# Reading an antibody interface with a bacterial ACT domain protein

The target is an ACT domain-containing protein from Alphaproteobacteria. Its site combines a helical face, rich in charged and polar side chains, with neighboring strands that offer nonpolar surface and exposed backbone.

Target sequence: MTWPANDSGATRNWLFLVEMEDGADALLRALGPFPAQGARVARMAMEVSGDIARLEVEANGLDEERAAYLRTRLQQLASVRSVAAGWR

Starting antibody Fv: VH: QVQLVQSGAEVKKPGASVKVSCKASGYTFTGYGINWMRQAPGQGLEWMGWIDPEDGDTKYADKFQGRVTFTLDTSISTAYMELSRLRSDDTAVYYCARGGGGGMGLAYWGQGTLVTVSS VL: DVVMTQSPLSLPVTLGQPASISCRSSQSLQDIFGNTYLHWYLQKPGQSPQLLIYKASTRASGVPDRFSGSGSGTDFTLKISRVEAEDVGVYYCMQDLQNPFTFGQGTKLEIK

The two are predicted to dock like this:
Amino acid sequence: MTWPANDSGATRNWLFLVEMEDGADALLRALGPFPAQGARVARMAMEVSGDIARLEVEANGLDEERAAYLRTRLQQLASVRSVAAGWR
Amino acid sequence: QVQLVQSGAEVKKPGASVKVSCKASGYTFTGYGINWMRQAPGQGLEWMGWIDPEDGDTKYADKFQGRVTFTLDTSISTAYMELSRLRSDDTAVYYCARGGGGGMGLAYWGQGTLVTVSS
Amino acid sequence: DVVMTQSPLSLPVTLGQPASISCRSSQSLQDIFGNTYLHWYLQKPGQSPQLLIYKASTRASGVPDRFSGSGSGTDFTLKISRVEAEDVGVYYCMQDLQNPFTFGQGTKLEIK
């Protein structure tokens, strides 16, 4: 399957911003859906403040349809409070 | 063309269980999650939860947690919703729906399945 | 949970006249990237809901251009420029920004 036609010849990197309840396995659970959707993680960072974890994931290999689905999938995780996805 | 076809109407007694099927066609079944909603007679729509056909992972709305189970048979592109310990206020039309991708919300809906719970 | 409040709940209109339906959410439906998670559906009598407008303002495929959506943040409006007989049914707004997905109460449009 080829990359989507809306790629104007420049590679887009998707940024996912996940806010979730901190737990022992929170990071691993949040990262699992990325390879399942064909996402290639380029950078990630997690910061914890109190009982809330904020995870940033930069990924490529996704068209807009797949990225929107991945955002919805992350939203369905039990400890996730919010997810936003976009490209710069 | 995307199509979701649901099983037929059911009449149940309180305390029983019901299992509604949703057969998908016209797209790659494992590529999109299946959502379940219900609508009591004369009332609005209520989201019950979601299942990912890729790995079978589920999310249930808190109201239904412990009474609803979503399952799949990927060999026939079919999703199932089972609701147990039925009460009269579970009388509703139950819908399956698939997202549209690209942030389109719930773009494709089944025709609905009326479940009537009466003593 | 995000509460979605529609008004009016009952909307009798004369054929050929405009109609307007309001939807308010208890919190912003816009994320930090500017995406809006507000969608409009029509449920015609005896039918399942069908998507009319997604992302507040984009018409779904096959939806006539007399339907338009607008709004941002917490306030959204669906407009029908000239109501036709086929537009009868219940209109719902829905948010899928966060779980649980929630719908407005519905606006029943009838020809008077």

Numbering runs sequentially along each chain. Antibody residues are marked heavy or light, and unmarked residues belong to the target. Each design is built on, and compared with, the best so far, called the template. All structures and shifts in binding are computed predictions, unchecked by experiment.

1. Light Asp31Thr with light Tyr37Asn is expected to reduce affinity greatly. In the template, light Asp31 rests against Ala84, while light Tyr37 lies along Arg71 and hydrogen-bonds to it. Asparagine is probably too short to do both, but the design cannot be placed reliably, so its contacts are unknown.

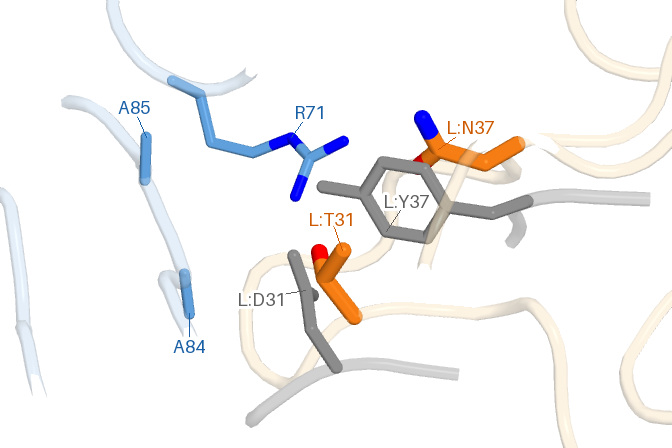
Light Asp31Thr and Tyr37Asn near Arg71, Ala84 and Ala85, with old side chains gray, new ones orange and target residues blue. These views use one predicted model apiece and draw its polar contacts as dashes; the text counts only contacts that most of the models share.

2. With heavy Gly102Arg, light Ile32Tyr and light Asn99Ser, the antibody is expected to be a stronger binder. Heavy Arg102 settles against Glu64, which glycine only grazed, plausibly suiting this acidic patch. Light Tyr32 keeps the Leu17 contact. Light Ser99 retains the hydrogen bond to Gln76 but not to Gln75, which light Gln98 now touches. Light Lys55 loses its salt bridge to Glu64. The three substitutions, whose effects cannot be separated, enter the template.

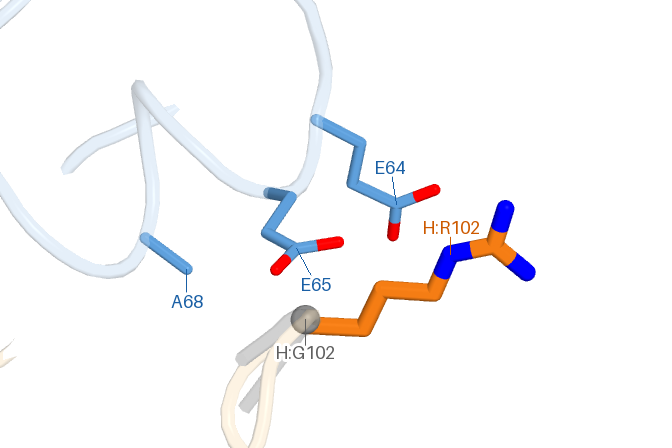
Heavy Gly102Arg beside Glu64, Glu65 and Ala68.

3. Heavy Asp52Ser, heavy Asp57Val and light Tyr32Ser are together expected to reduce affinity sharply. Both aspartates form salt bridges with Arg73 in the template, and light Tyr32 covers Leu17. Removing two charges and a ring may cost too much at once, though no dependable pose is available to check.

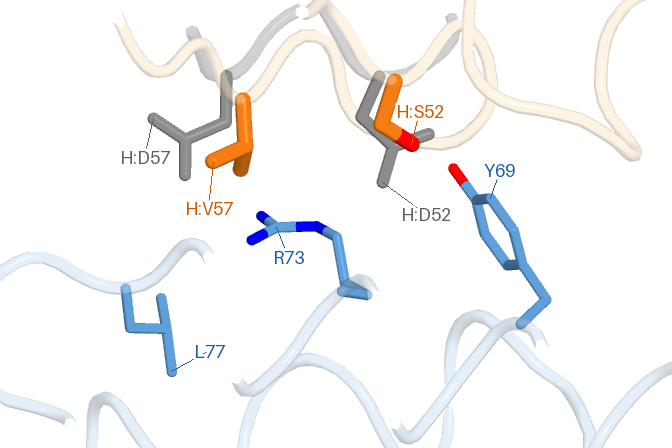
Heavy Asp52Ser and Asp57Val overlaid on the template's pose, near Tyr69, Arg73 and Leu77.

4. The design with heavy Tyr32Arg, Asp55Ile and Arg102Gln is expected to be a weaker binder. Heavy Arg32 trades hydrogen bonds to Glu65 and Arg66 for a Glu65 salt bridge and contact with Tyr69. Heavy Ile55 cannot pair with the charge of Arg73, and heavy Gln102 leaves Glu64. One new ion pair apparently fails to repay these losses.

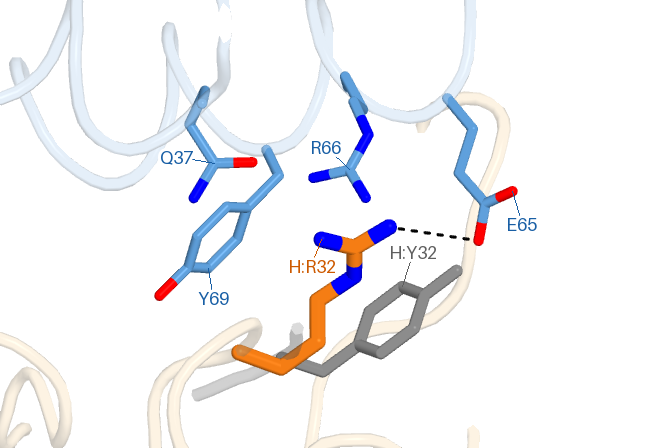
Heavy Tyr32Arg among Gln37, Glu65, Arg66 and Tyr69.

5. Combining heavy Gly31Glu and Trp50Ser is expected to reduce affinity substantially. The broad ring of heavy Trp50 spans Arg73 and Gln76, whereas serine scarcely reaches Gln76. The backbone hydrogen bond from heavy position 31 also moves from Arg66 to Tyr69. Lost packing is a likely contributor.

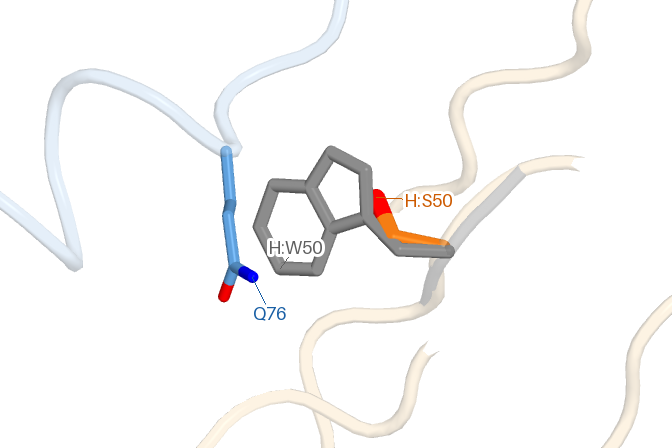
Heavy Trp50Ser near Gln76, with the template overlaid on the new pose.

6. Heavy Asp52Asn, light Asp96Asn and light Phe101Tyr give a design expected to be a far weaker binder. In the template, heavy Asp52 engages Tyr69 and Arg73, the light Asp96 backbone bonds to Arg71, and light Phe101 makes only marginal contact. Neutralizing two acids near arginines may matter, but the new arrangement is too uncertain to interpret.

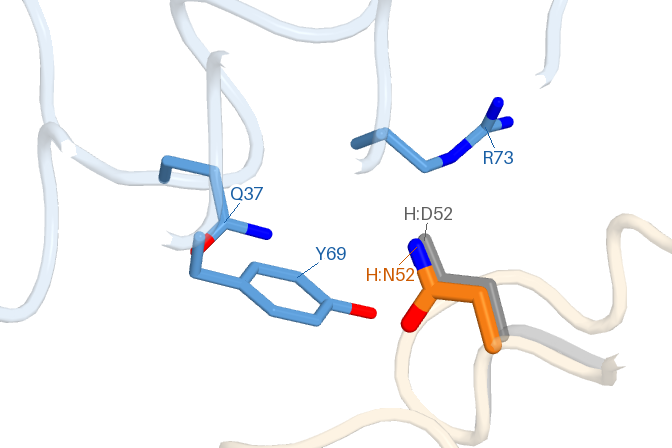
Heavy Asp52Asn overlaid on the template's pose, with Gln37, Tyr69 and Arg73.

7. Making heavy Arg102Gly, light Tyr32Ala and light Ser99Asn is expected to reduce affinity. Light Asn99 regains its Gln75 hydrogen bond, but heavy Gly102 gives up Glu64, light Ala32 hardly reaches Leu17, and light Gln98 leaves Gln75. This suggests that the lost packing outweighs the recovered bond.

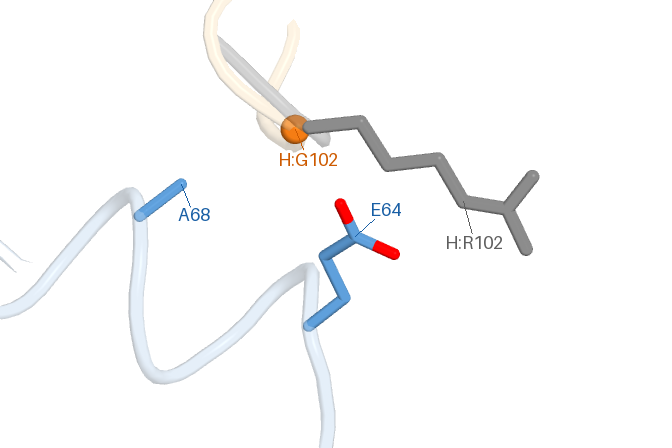
Heavy Arg102Gly beside Glu64 and Ala68.

8. After heavy Lys59Leu and light Lys55Tyr, the antibody is expected to be a much weaker binder. Heavy Leu59 still meets Gln76, and light position 55 loses only a faint Glu64 contact. The cost may lie elsewhere: hydrogen bonds from light Asn35 to Ala85 and light Ser99 to Gln76 disappear, and the light Leu97 backbone switches from Arg71 to Gln75.

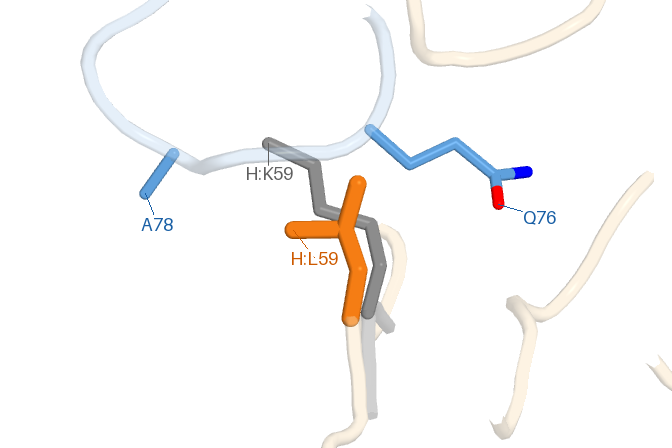
Heavy Lys59Leu near Gln76 and Ala78.

9. Heavy Tyr32His, light Phe33Tyr and light Phe101Tyr are expected to reduce affinity. Heavy His32 holds Glu65 but drops the Arg66 bond, and light Gln98 leaves Gln75. Yet light Tyr33 adds Phe16 to its strand contacts, and light Tyr101 bonds to Gln76. These mixed changes do not clearly explain the outcome.

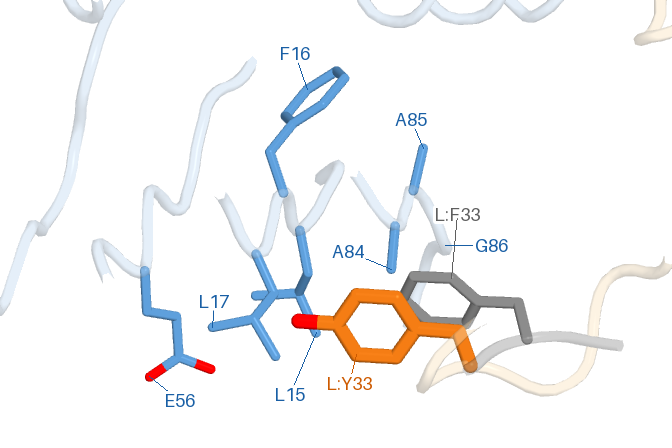
Light Phe33Tyr with Leu15, Phe16, Leu17 and Ala84 through Gly86.

10. The design carrying heavy Lys59His, light Tyr37Gln and light Gln98Leu is expected to be a far weaker binder. Heavy His59 gains hydrogen bonds to Gln76, but light Gln37 largely releases Arg71, as light Leu98 does Gln75. Alongside design 1, this suggests that tyrosine against Arg71 matters, although neither design isolates it.

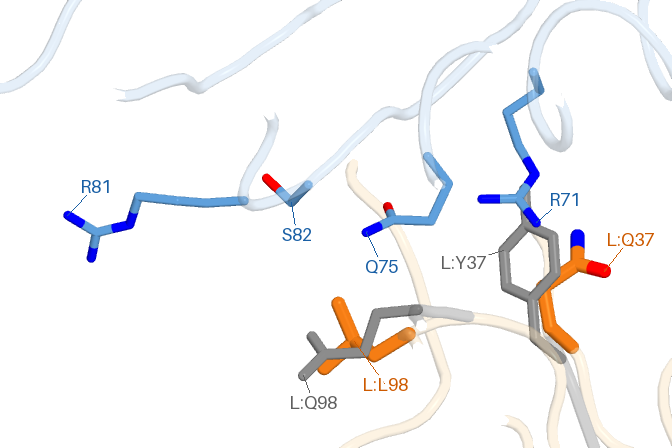
Light Gln98Leu and Tyr37Gln near Arg71, Gln75, Arg81 and Ser82.

11. Heavy Gly31Asn with heavy Asp52Ser is expected to enhance affinity. Heavy Asn31 keeps the backbone bond to Arg66 and adds packing there. Heavy Ser52 still touches Arg73 but surrenders the salt bridge and the Tyr69 hydrogen bond, and heavy Glu54 takes over both. The heavy Gly33 backbone also releases Tyr69. A small neutral neighbor may let the glutamate approach in this acidic loop. Both substitutions join the template.

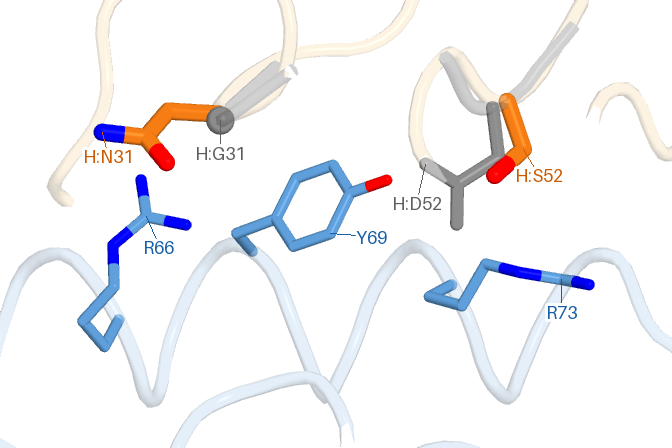
Heavy Asp52Ser and Gly31Asn with Arg66, Tyr69 and Arg73.

12. Introducing heavy Phe29Ser, heavy Ser52Asp and light Thr58Asn is expected to reduce affinity greatly. Heavy Asp52 recovers its bonds to Tyr69 and Arg73, but heavy Asn31 loses Arg66 and heavy Trp50 loses Tyr69. Neither heavy position 29 nor light position 58 steadily touches the target, before or after, so any effect of theirs is probably indirect.

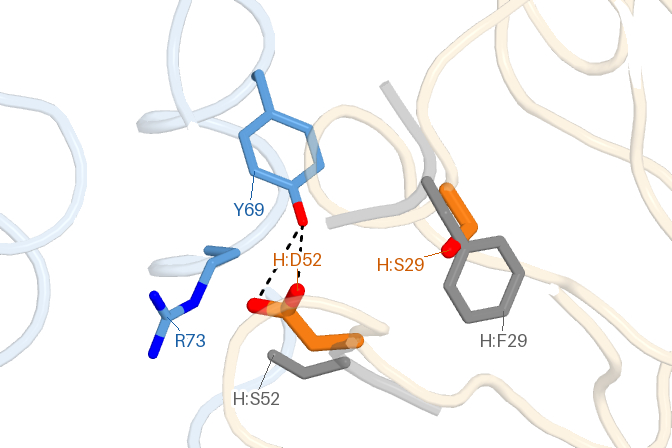
Heavy Ser52Asp and Phe29Ser, shown with Tyr69 and Arg73.

13. With only heavy Phe29Ser and Ser52Asp, the design is expected to be a much weaker binder too, so the previous loss does not require the light substitution. The heavy Ser29 backbone now bonds to Arg66, but heavy Asn31 lets go of it, and heavy Asp52 replaces heavy Glu54 in bonding to Tyr69. Heavy Phe29 may support its loop from within, though the aspartate could also be responsible.

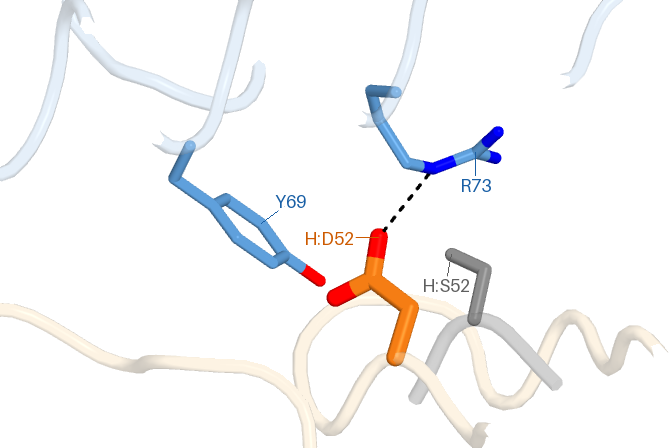
Heavy Ser52Asp beside Tyr69 and Arg73.

14. Heavy Glu54Phe plus light Tyr32Ser is expected to reduce affinity steeply. Phenylalanine can reproduce neither the glutamate's hydrogen bond to Tyr69 nor its salt bridge to Arg73, and serine offers Leu17 little surface. These remain inferences, since no trustworthy pose emerges.

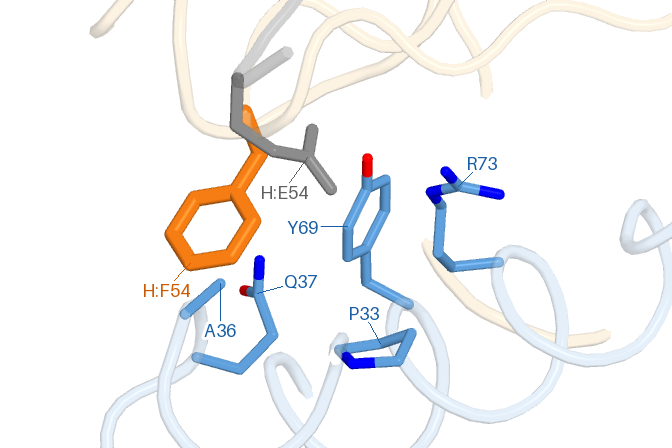
Heavy Glu54Phe overlaid on the template's pose, near Gln37, Tyr69 and Arg73.

15. Heavy Phe29Ser, Ser52Asp and Asp57Thr yield a design expected to be a far weaker binder. Heavy Asp52 gains a salt bridge to Arg73, while heavy Thr57 exchanges one for a hydrogen bond. Heavy Asn31 loses its packing against Arg66, and heavy Glu54 leaves Tyr69. The other two substitutions already carry a large predicted penalty, so the threonine's share is unclear.

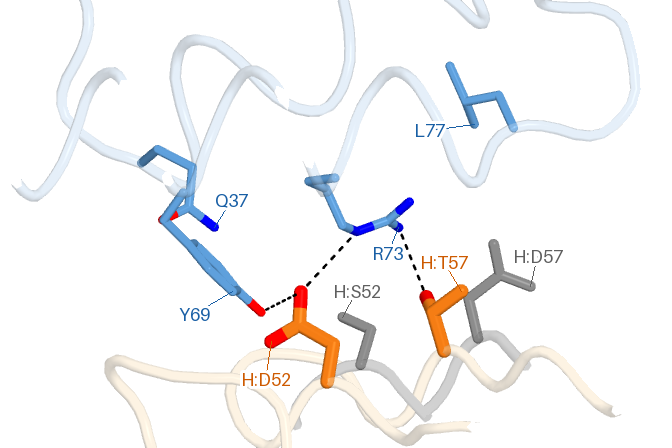
Heavy Ser52Asp and Asp57Thr among Gln37, Tyr69, Arg73 and Leu77.

The best overall is design 11, which is expected to be a much stronger binder than the starting antibody. It carries heavy Gly31Asn, Asp52Ser and Gly102Arg, with light Ile32Tyr and Asn99Ser. Its interface is modelled with moderate confidence.

Final sequence: VH: QVQLVQSGAEVKKPGASVKVSCKASGYTFTNYGINWMRQAPGQGLEWMGWISPEDGDTKYADKFQGRVTFTLDTSISTAYMELSRLRSDDTAVYYCARGGGRGMGLAYWGQGTLVTVSS VL: DVVMTQSPLSLPVTLGQPASISCRSSQSLQDYFGNTYLHWYLQKPGQSPQLLIYKASTRASGVPDRFSGSGSGTDFTLKISRVEAEDVGVYYCMQDLQSPFTFGQGTKLEIK

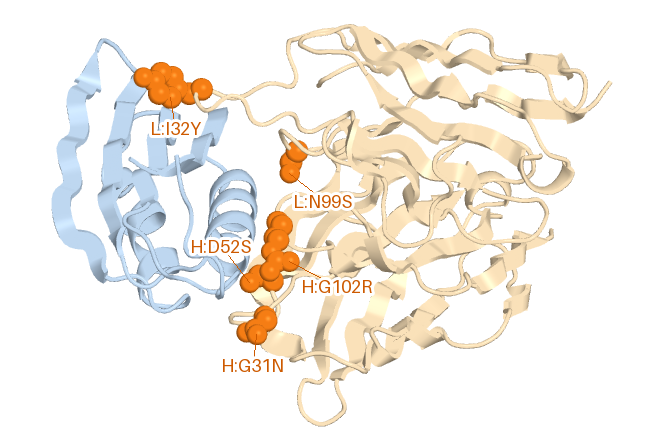
The final complex, with the target pale blue, the antibody pale orange and side chains that differ from the start as orange spheres.

The predictions favor an acidic cluster around Arg73, formed by heavy Glu54, Asp55 and Asp57, with the large ring of heavy Trp50 alongside. They prefer a small neutral serine at heavy 52 when it comes with heavy Asn31 against Arg66. Along the same helix, they favor a long basic side chain at heavy 102 against Glu64, tyrosines at heavy 32 and light 37 for Glu65 and Arg71, and a small polar residue at light 99 for Gln76. On the strands, aromatic light Tyr32 and Phe33 cover the nonpolar patch around Leu17, while light Asn35 bonds to the Ala85 backbone.

They disfavor shrinking the contacting aromatics, making the acidic cluster hydrophobic, replacing heavy Lys59 and light Lys55 together, and pairing heavy Phe29Ser with Ser52Asp. A new hydrogen bond or salt bridge often accompanies a predicted loss, so the whole interface needs checking after each change. Because every design alters several residues, these preferences are firmer for combinations than for single positions.